# Antibody design review: human ARAP1

The target was a segment of human ARAP1 (Arf-GAP with Rho-GAP domain, ANK repeat and PH domain-containing protein 1). The site combined a helical surface with an adjoining charged loop, and the binder was an antibody Fv.

Target sequence: ASMGDTLSEQQLGDSDIPVIVYRCVDYITQCGLTSEGIYRKCGQTSKTQRLLESLRQDARSVHLKEGEQHVDDVSSALKRFLRDLPDGLFTRAQRLTWLEASEIEDEEEKVSRYRELLVRLPPVNRATVKALISHLYCVQCFSDTNQMNVHNLAIVFGPTLFQTDGQDYKAGRVVEDLINHYVVVF

Starting design: VH: QVQLQESGPGLVKPSQTLSLTCSFSGFSLSTYGVGVGWIRQPSGKGLEWLAHIYWDDDKYYNPSLKSRLTISKDTSKNQVSLKITSVTAADTAVYFCAHRSWYTGYFDYWGQGTLVTVSS VL: DIQMTQSTSSLSASVGDRVTITCRASQSIRSSLSWYQQKPGKAVKLLIYYASSLESGVPSRFSGSGSGTDYTLTISSLQQEDFATYFCHQDYRLPYTFGQGTKLEIK

Co-folded model of the target and the binder:
């Protein structure tokens, strides 16, 4: 069966995490944490498209095999899925509120505000944010090998998740804040 | 409905090239996600994956044999071919072809196999 | 490479017996394991995929279980047509590898 483009139209796994997100995150966790430039490097366009189309068609039927799928193709498929969400991961209705929260100067107040904003997200969006940020926290734990610290990941995922052209520093700051404060926010 | 049949030379002399053909029916390599692979079984030994090819001509080879293997397809004839260069007695085996899906990765339909003996 | 080990190469059993065949991977294969049946002169037949899912058309007396590195195939009540060689196979990581096989013989 054909899957739609919105997050809520995806096949869901345990804890309301879309299977397409879980498949990509799980594969990179198992095979890609030490890969230099993970998430910054682009995969091959044709391989990335093949994978993304297959996952959108029936994510449950796709079982990634080390050696057949390159980690950069998988990471690119995940980024493209997130970038192409019609309403975005943080939703267009709440986008500005999230970006404004990044400007809060008091650290405890900012963390409290992020917790409040997470509760307001639809359940699938909230579960997906938590799963993604948890994963990115693990990726930066290997930054001495993969060269992707929190700042580097924020540069990649800020525009991806907030669907900007990269000129809005607040998008990167939200991502960086969520990774840095993962334990207390989630 | 799905059937695969291997054909090969039976006997090949050392150092020559072994050519195998898999002819199949009940599916097509024009279908998205379809693949065909080759597995062999030397006498008294286990099964060894050799190579597989997908509908879009993407190809995968067992690293231990990669320099000697060439897999190819003829979609219009419903055939997949495998060539093994510079054969030795170690290449004596029953050779199977099998259907696989890019999505799932296991081999769900197999041919009956064809014996190839490498002997002077 | 991931090695697949079937510790028992031959197993004797009678019709009606419950038979268990085991397979161990040298590292976790995350349930990406299939079981195949091989009879002389016949095509190899897929029985179980993803460790525990029964292939369409395979009798319900066949079942699979396990995770991580340890997997089993069970035949709950052995039938005459079940005397064959059984192979496990991992499709988690290239190169894909098979166990050496367990021959199930009538006794």

Numbering is sequential along each chain. At the start, heavy-chain H52, Y54, Y60 and R100 and light-chain Y96 surrounded target E68 in the loop, while light-chain D91 and R93 formed salt bridges with target K65 and E66, respectively. Heavy-chain D56 and D58 met the basic patch of target K47 and R50, and CDR-H3 lay between helix and loop.

All structures and changes in binding were computed, not measured.

## 1. Heavy-chain S101G and Y103L

Heavy-chain S101G with Y103L was predicted to boost binding. Tyrosine 103, in CDR-H3, had rested against target S54 and V62. Leucine contacted target L51, V62 and Q69 and kept the backbone hydrogen bond to H63, suggesting a good fit to this partly nonpolar patch. Position 101 made no lasting contact, but glycine may have helped the loop adjust, so neither substitution could take sole credit. Both entered the baseline.

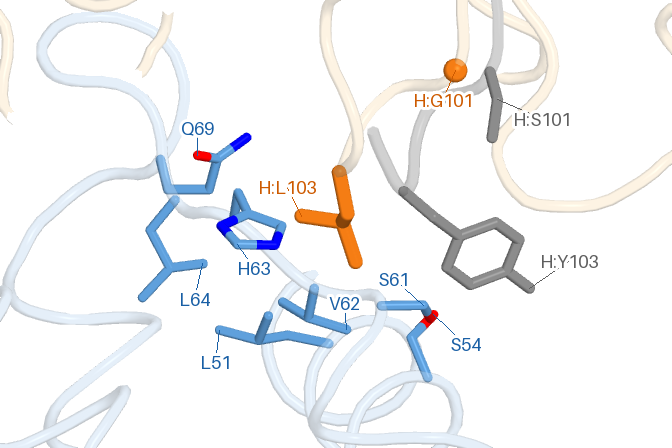
Heavy-chain Y103L and S101G near target L51, V62 and Q69, with old side chains gray, new ones orange and target residues blue. Only one of the repeated predictions is pictured each time, with dashes for its possible hydrogen bonds; a bond that most other predictions lack is treated as absent in the text.

## 2. Heavy-chain L103F and T104K

Predicted binding was essentially unchanged by heavy-chain L103F and T104K. Phenylalanine kept leucine's contacts and also reached target S54 and L64. Lysine, however, only grazed target S61 and K65, losing threonine's backbone hydrogen bond to K65. Added packing may have offset that loss. The baseline stood.

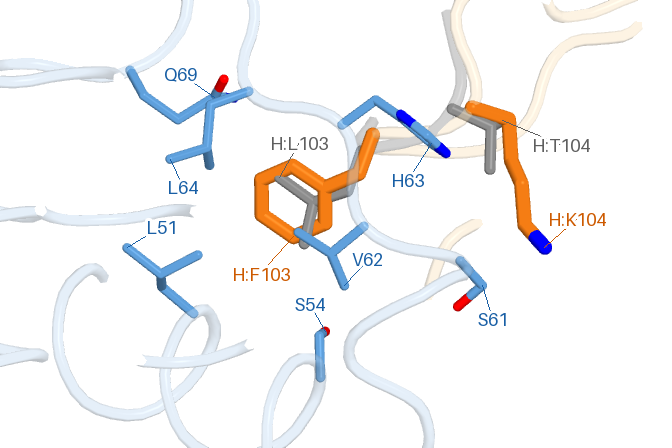
Heavy-chain L103F and T104K with target S54, S61, V62 and L64.

## 3. Heavy-chain L103R

Heavy-chain L103R came out slightly ahead in the prediction and was carried forward. Arginine gave up leucine's contacts with target L51, H63 and Q69, stayed against V62, and hydrogen-bonded to S54, Q57 and S61. Its long side chain and polar tip apparently made use of the patch's polar rim.

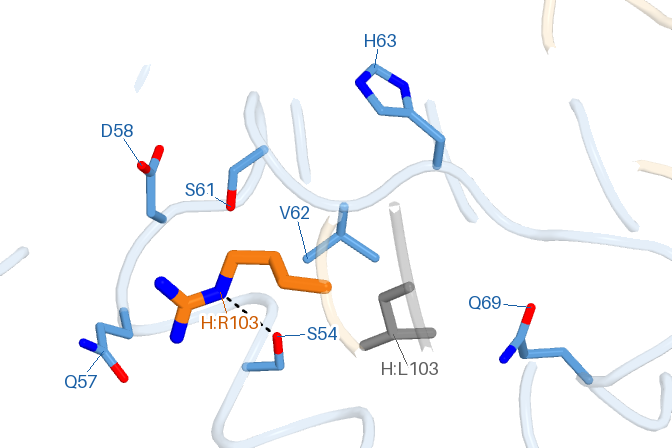
Heavy-chain L103R with target S54, Q57, S61 and V62.

## 4. Heavy-chain R103Y and light-chain L94Y

With heavy-chain R103Y and light-chain L94Y, predicted binding was far weaker, and neither was kept. Arginine had engaged the polar rim, and leucine, in CDR-L3, had lain against target G67. The new complex could not be placed reliably, so its contacts offered no explanation. Since the starting design accommodated heavy-chain Y103, crowding at light-chain position 94 was a plausible but unproven cause.

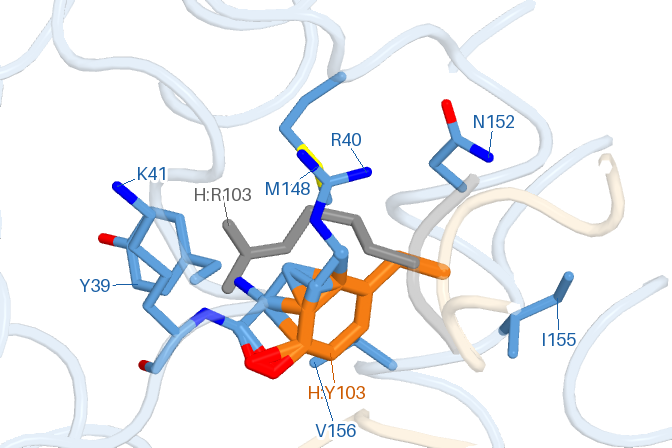
Heavy-chain R103Y, with the old binder overlaid on the new pose, near target Y39, R40, M148 and I155.

## 5. Heavy-chain G35A and R103L, light-chain S34N

Heavy-chain G35A and R103L with light-chain S34N came out behind in the prediction. Leucine retained only target V62 from arginine's partners, and neighboring heavy-chain W102 lost its packing against target L51 and S54. The other substitutions, in CDR-H1 and CDR-L1, had no sustained target contact before or after, so any effect was probably indirect. The baseline was retained.

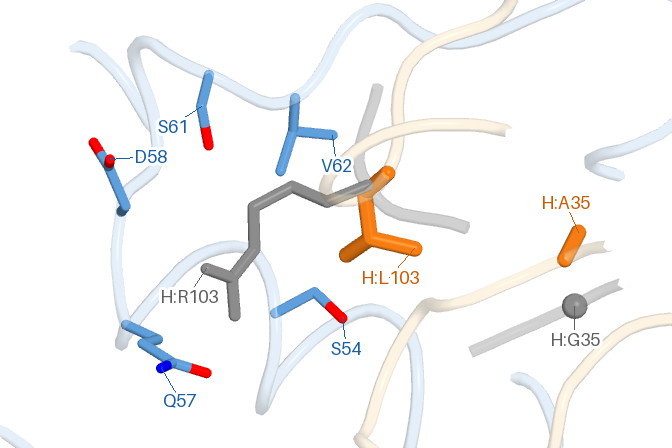
Heavy-chain R103L and G35A with target S54, Q57 and V62.

## 6. Heavy-chain D58E and R103L

Heavy-chain D58E and R103L left predicted binding about level and were not adopted. The longer acid in CDR-H2 preserved the salt bridge to target K47, while heavy-chain D56 switched its bridge from target R50 to K47. Leucine exchanged the polar rim for target L51, Q69 and the H63 backbone. These trades appeared to balance.

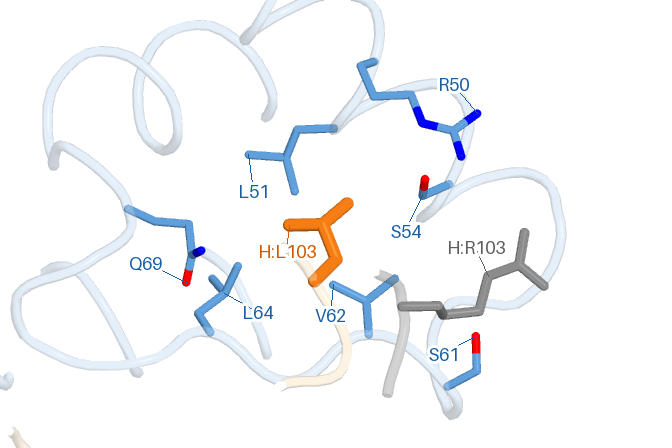
Heavy-chain R103L with target L51, V62 and Q69.

## 7. Heavy-chain R103L and light-chain R93N

Pairing heavy-chain R103L with light-chain R93N was predicted to diminish binding. Leucine replaced the rim hydrogen bonds with contacts to target S54, V62 and the H63 backbone. In CDR-L3, asparagine still touched target E66 and gained a hydrogen bond to the G67 backbone, but could not reproduce arginine's salt bridge with E66. Losing that charge pair may have contributed. The baseline did not change.

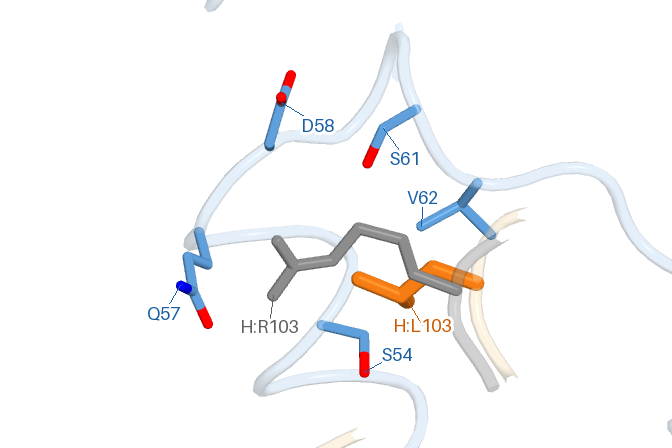
Heavy-chain R103L with target S54, S61 and V62.

## 8. Heavy-chain D56N and R103L

Predicted binding was stronger with heavy-chain D56N and R103L, which became the baseline. Leucine left the rim for target L51, V62, Q69 and the H63 backbone. In CDR-H2, asparagine merely brushed target R50, where aspartate had formed a salt bridge, and heavy-chain D58 lost its bridge to target K47. Only D56N separated this design from design 1, suggesting that asparagine helped here, although the contacts did not show why.

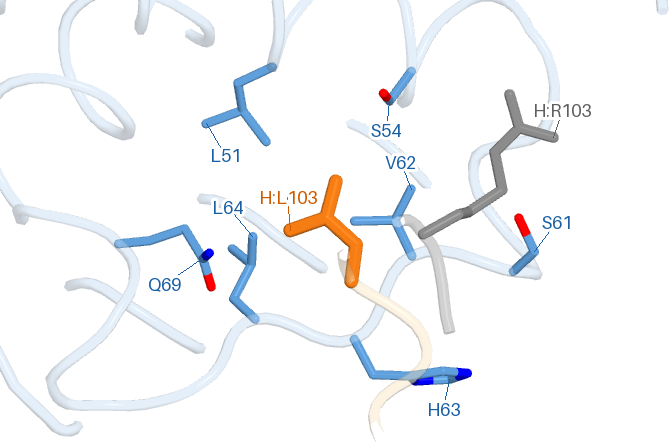
Heavy-chain R103L with target L51, V62, H63 and Q69.

## 9. Heavy-chain N56D and L103I

Heavy-chain N56D and L103I fell far behind in the prediction and were dropped. Aspartate paired with target K47 instead of R50. Isoleucine packed against target L51, S54 and V62, but lost Q69 and exchanged the backbone bond to H63 for one to K65. Branching close to the backbone may have shifted CDR-H3 unfavorably, though this design did not isolate that effect.

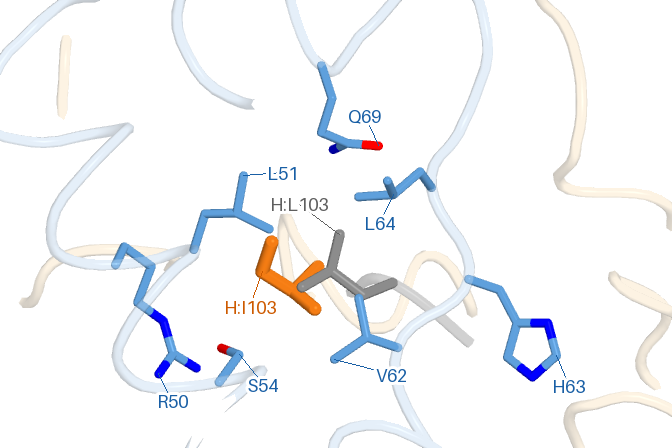
Heavy-chain L103I with target L51, S54, V62 and H63.

## 10. Heavy-chain N56D and light-chain S34N

Heavy-chain N56D with light-chain S34N made little difference to predicted binding, so the baseline stayed. Aspartate restored the salt bridge to target R50, and heavy-chain D58 regained target K47. Light-chain position 34 still had no stable contact. The restored bridges brought no net gain, perhaps because pairing charges also costs them their interactions with water.

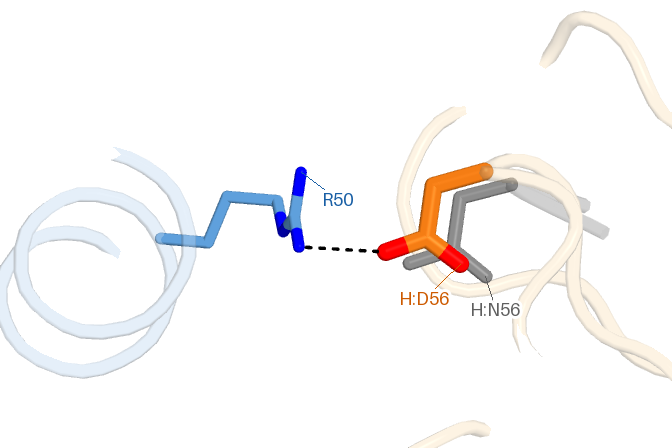
Heavy-chain N56D with target R50.

## 11. Heavy-chain N56D and L103M, light-chain S34N

For heavy-chain N56D and L103M with light-chain S34N, predicted binding was weaker, and the baseline held. Aspartate again paired with target R50, and only L103M distinguished this design from design 10, implicating methionine. It kept target V62, Q69 and the H63 backbone but missed L51, while heavy-chain T104 lost its backbone bond to target K65. The more flexible side chain may have seated the loop less well than leucine.

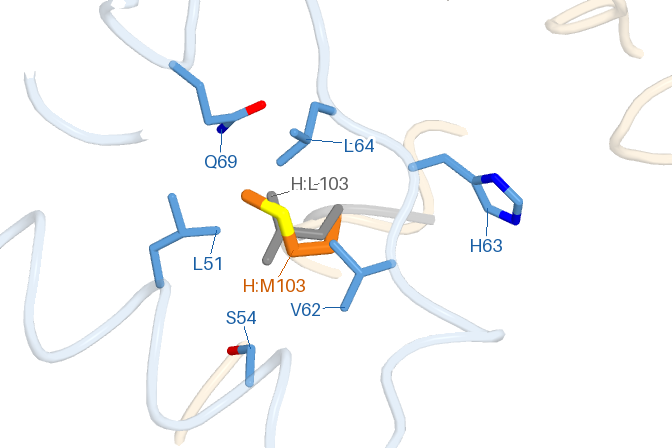
Heavy-chain L103M with target L51, V62, H63 and Q69.

## 12. Heavy-chain V34M, N56D and T104H, light-chain S34N

Heavy-chain V34M, N56D and T104H with light-chain S34N were predicted to boost binding slightly, and all joined the baseline. Histidine replaced threonine's backbone bond to target K65 with packing against S61 and a hydrogen bond to its backbone. Aspartate recovered the bridge to target R50, and position 34 made no persistent contact in either chain. Comparison with design 10 pointed to T104H, an indirect effect of V34M in CDR-H1, or both.

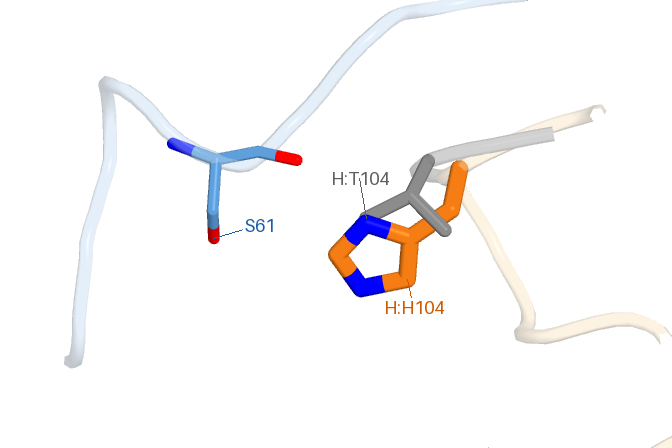
Heavy-chain T104H with target S61.

## 13. Heavy-chain W102F and H104T, light-chain H89Q

Heavy-chain W102F and H104T with light-chain H89Q edged ahead in the prediction and were carried forward. In CDR-H3, the smaller phenylalanine ring kept tryptophan's contact with target R50 but not L51. Threonine lost histidine's hydrogen bond and only skimmed target S61 and K65. Light-chain position 89, in CDR-L3, had no regular target partner with either residue. Elsewhere, heavy-chain Y32 gained packing against target E53, and heavy-chain D58 a salt bridge to target R50. A small repositioning may have helped, but no single substitution could be credited.

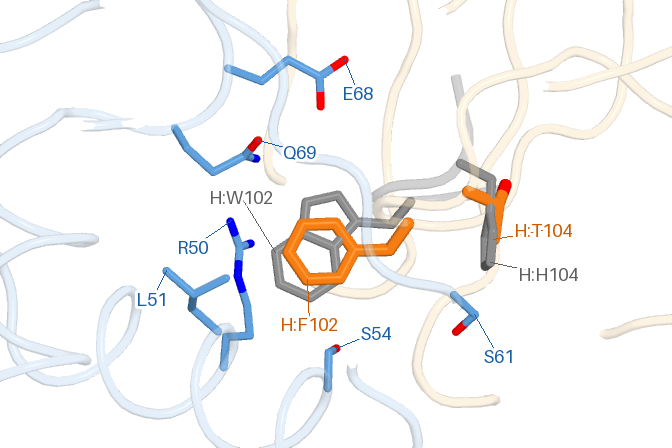
Heavy-chain W102F and H104T with target R50, L51 and S61.

## 14. Heavy-chain L103T

Heavy-chain L103T roughly tied with the baseline in the prediction and was not kept. Threonine lost leucine's contact with target Q69 but preserved V62 and the backbone bond to H63, while heavy-chain F102 reached target S54. Threonine also branches near the backbone, so branching alone seemed unlikely to explain design 9.

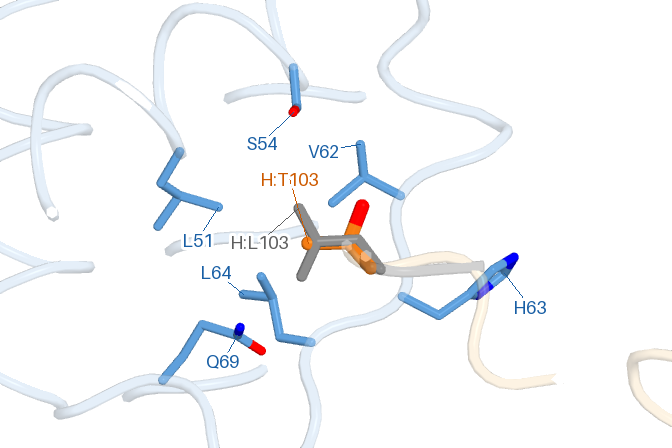
Heavy-chain L103T with target V62, H63 and Q69.

## The final design and what the predictions favored

Design 13 was the best overall, with predicted binding far stronger than at the start and moderate confidence in its modelled interface. It carried heavy-chain V34M, S101G, W102F and Y103L, and light-chain S34N and H89Q.

Final design: VH: QVQLQESGPGLVKPSQTLSLTCSFSGFSLSTYGMGVGWIRQPSGKGLEWLAHIYWDDDKYYNPSLKSRLTISKDTSKNQVSLKITSVTAADTAVYFCAHRGFLTGYFDYWGQGTLVTVSS VL: DIQMTQSTSSLSASVGDRVTITCRASQSIRSSLNWYQQKPGKAVKLLIYYASSLESGVPSRFSGSGSGTDYTLTISSLQQEDFATYFCQQDYRLPYTFGQGTKLEIK

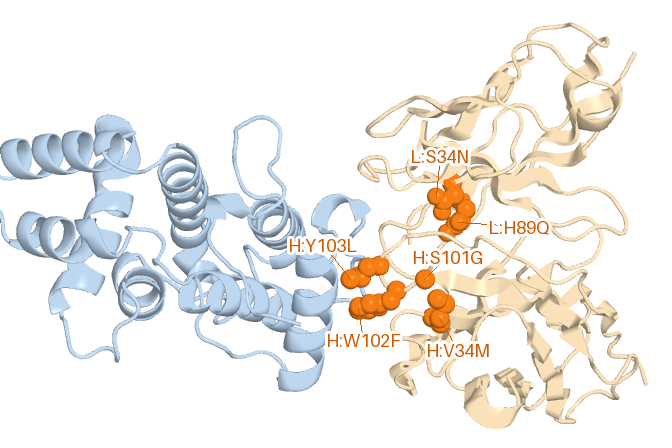
The whole final complex, with the target pale blue, the binder pale orange and side chains that differ from the start as orange spheres.

The predictions favored matching the target loop's charges. Target E68 was held by basic heavy-chain R100 and by hydrogen-bonding rings at heavy-chain H52, Y54 and Y60 and light-chain Y96. Acidic light-chain D91 met target K65, and basic light-chain R93 met target E66. Of these binder residues only R93 was varied, so the others' importance was inferred from structure.

On the helical surface, the favored design placed aromatic heavy-chain Y32, W55 and F102 against target R50, with an acid at heavy-chain position 58. Aspartate or asparagine served at heavy-chain position 56. At heavy-chain position 103, the predictions favored leucine against target V62 with a backbone bond to H63, although arginine reaching the polar rim did slightly better in one background and threonine was tolerated.

The predictions argued against methionine at heavy-chain position 103. They also disfavored isoleucine there, tyrosine at light-chain position 94 and loss of the charge at light-chain position 93, though these were never isolated from accompanying substitutions.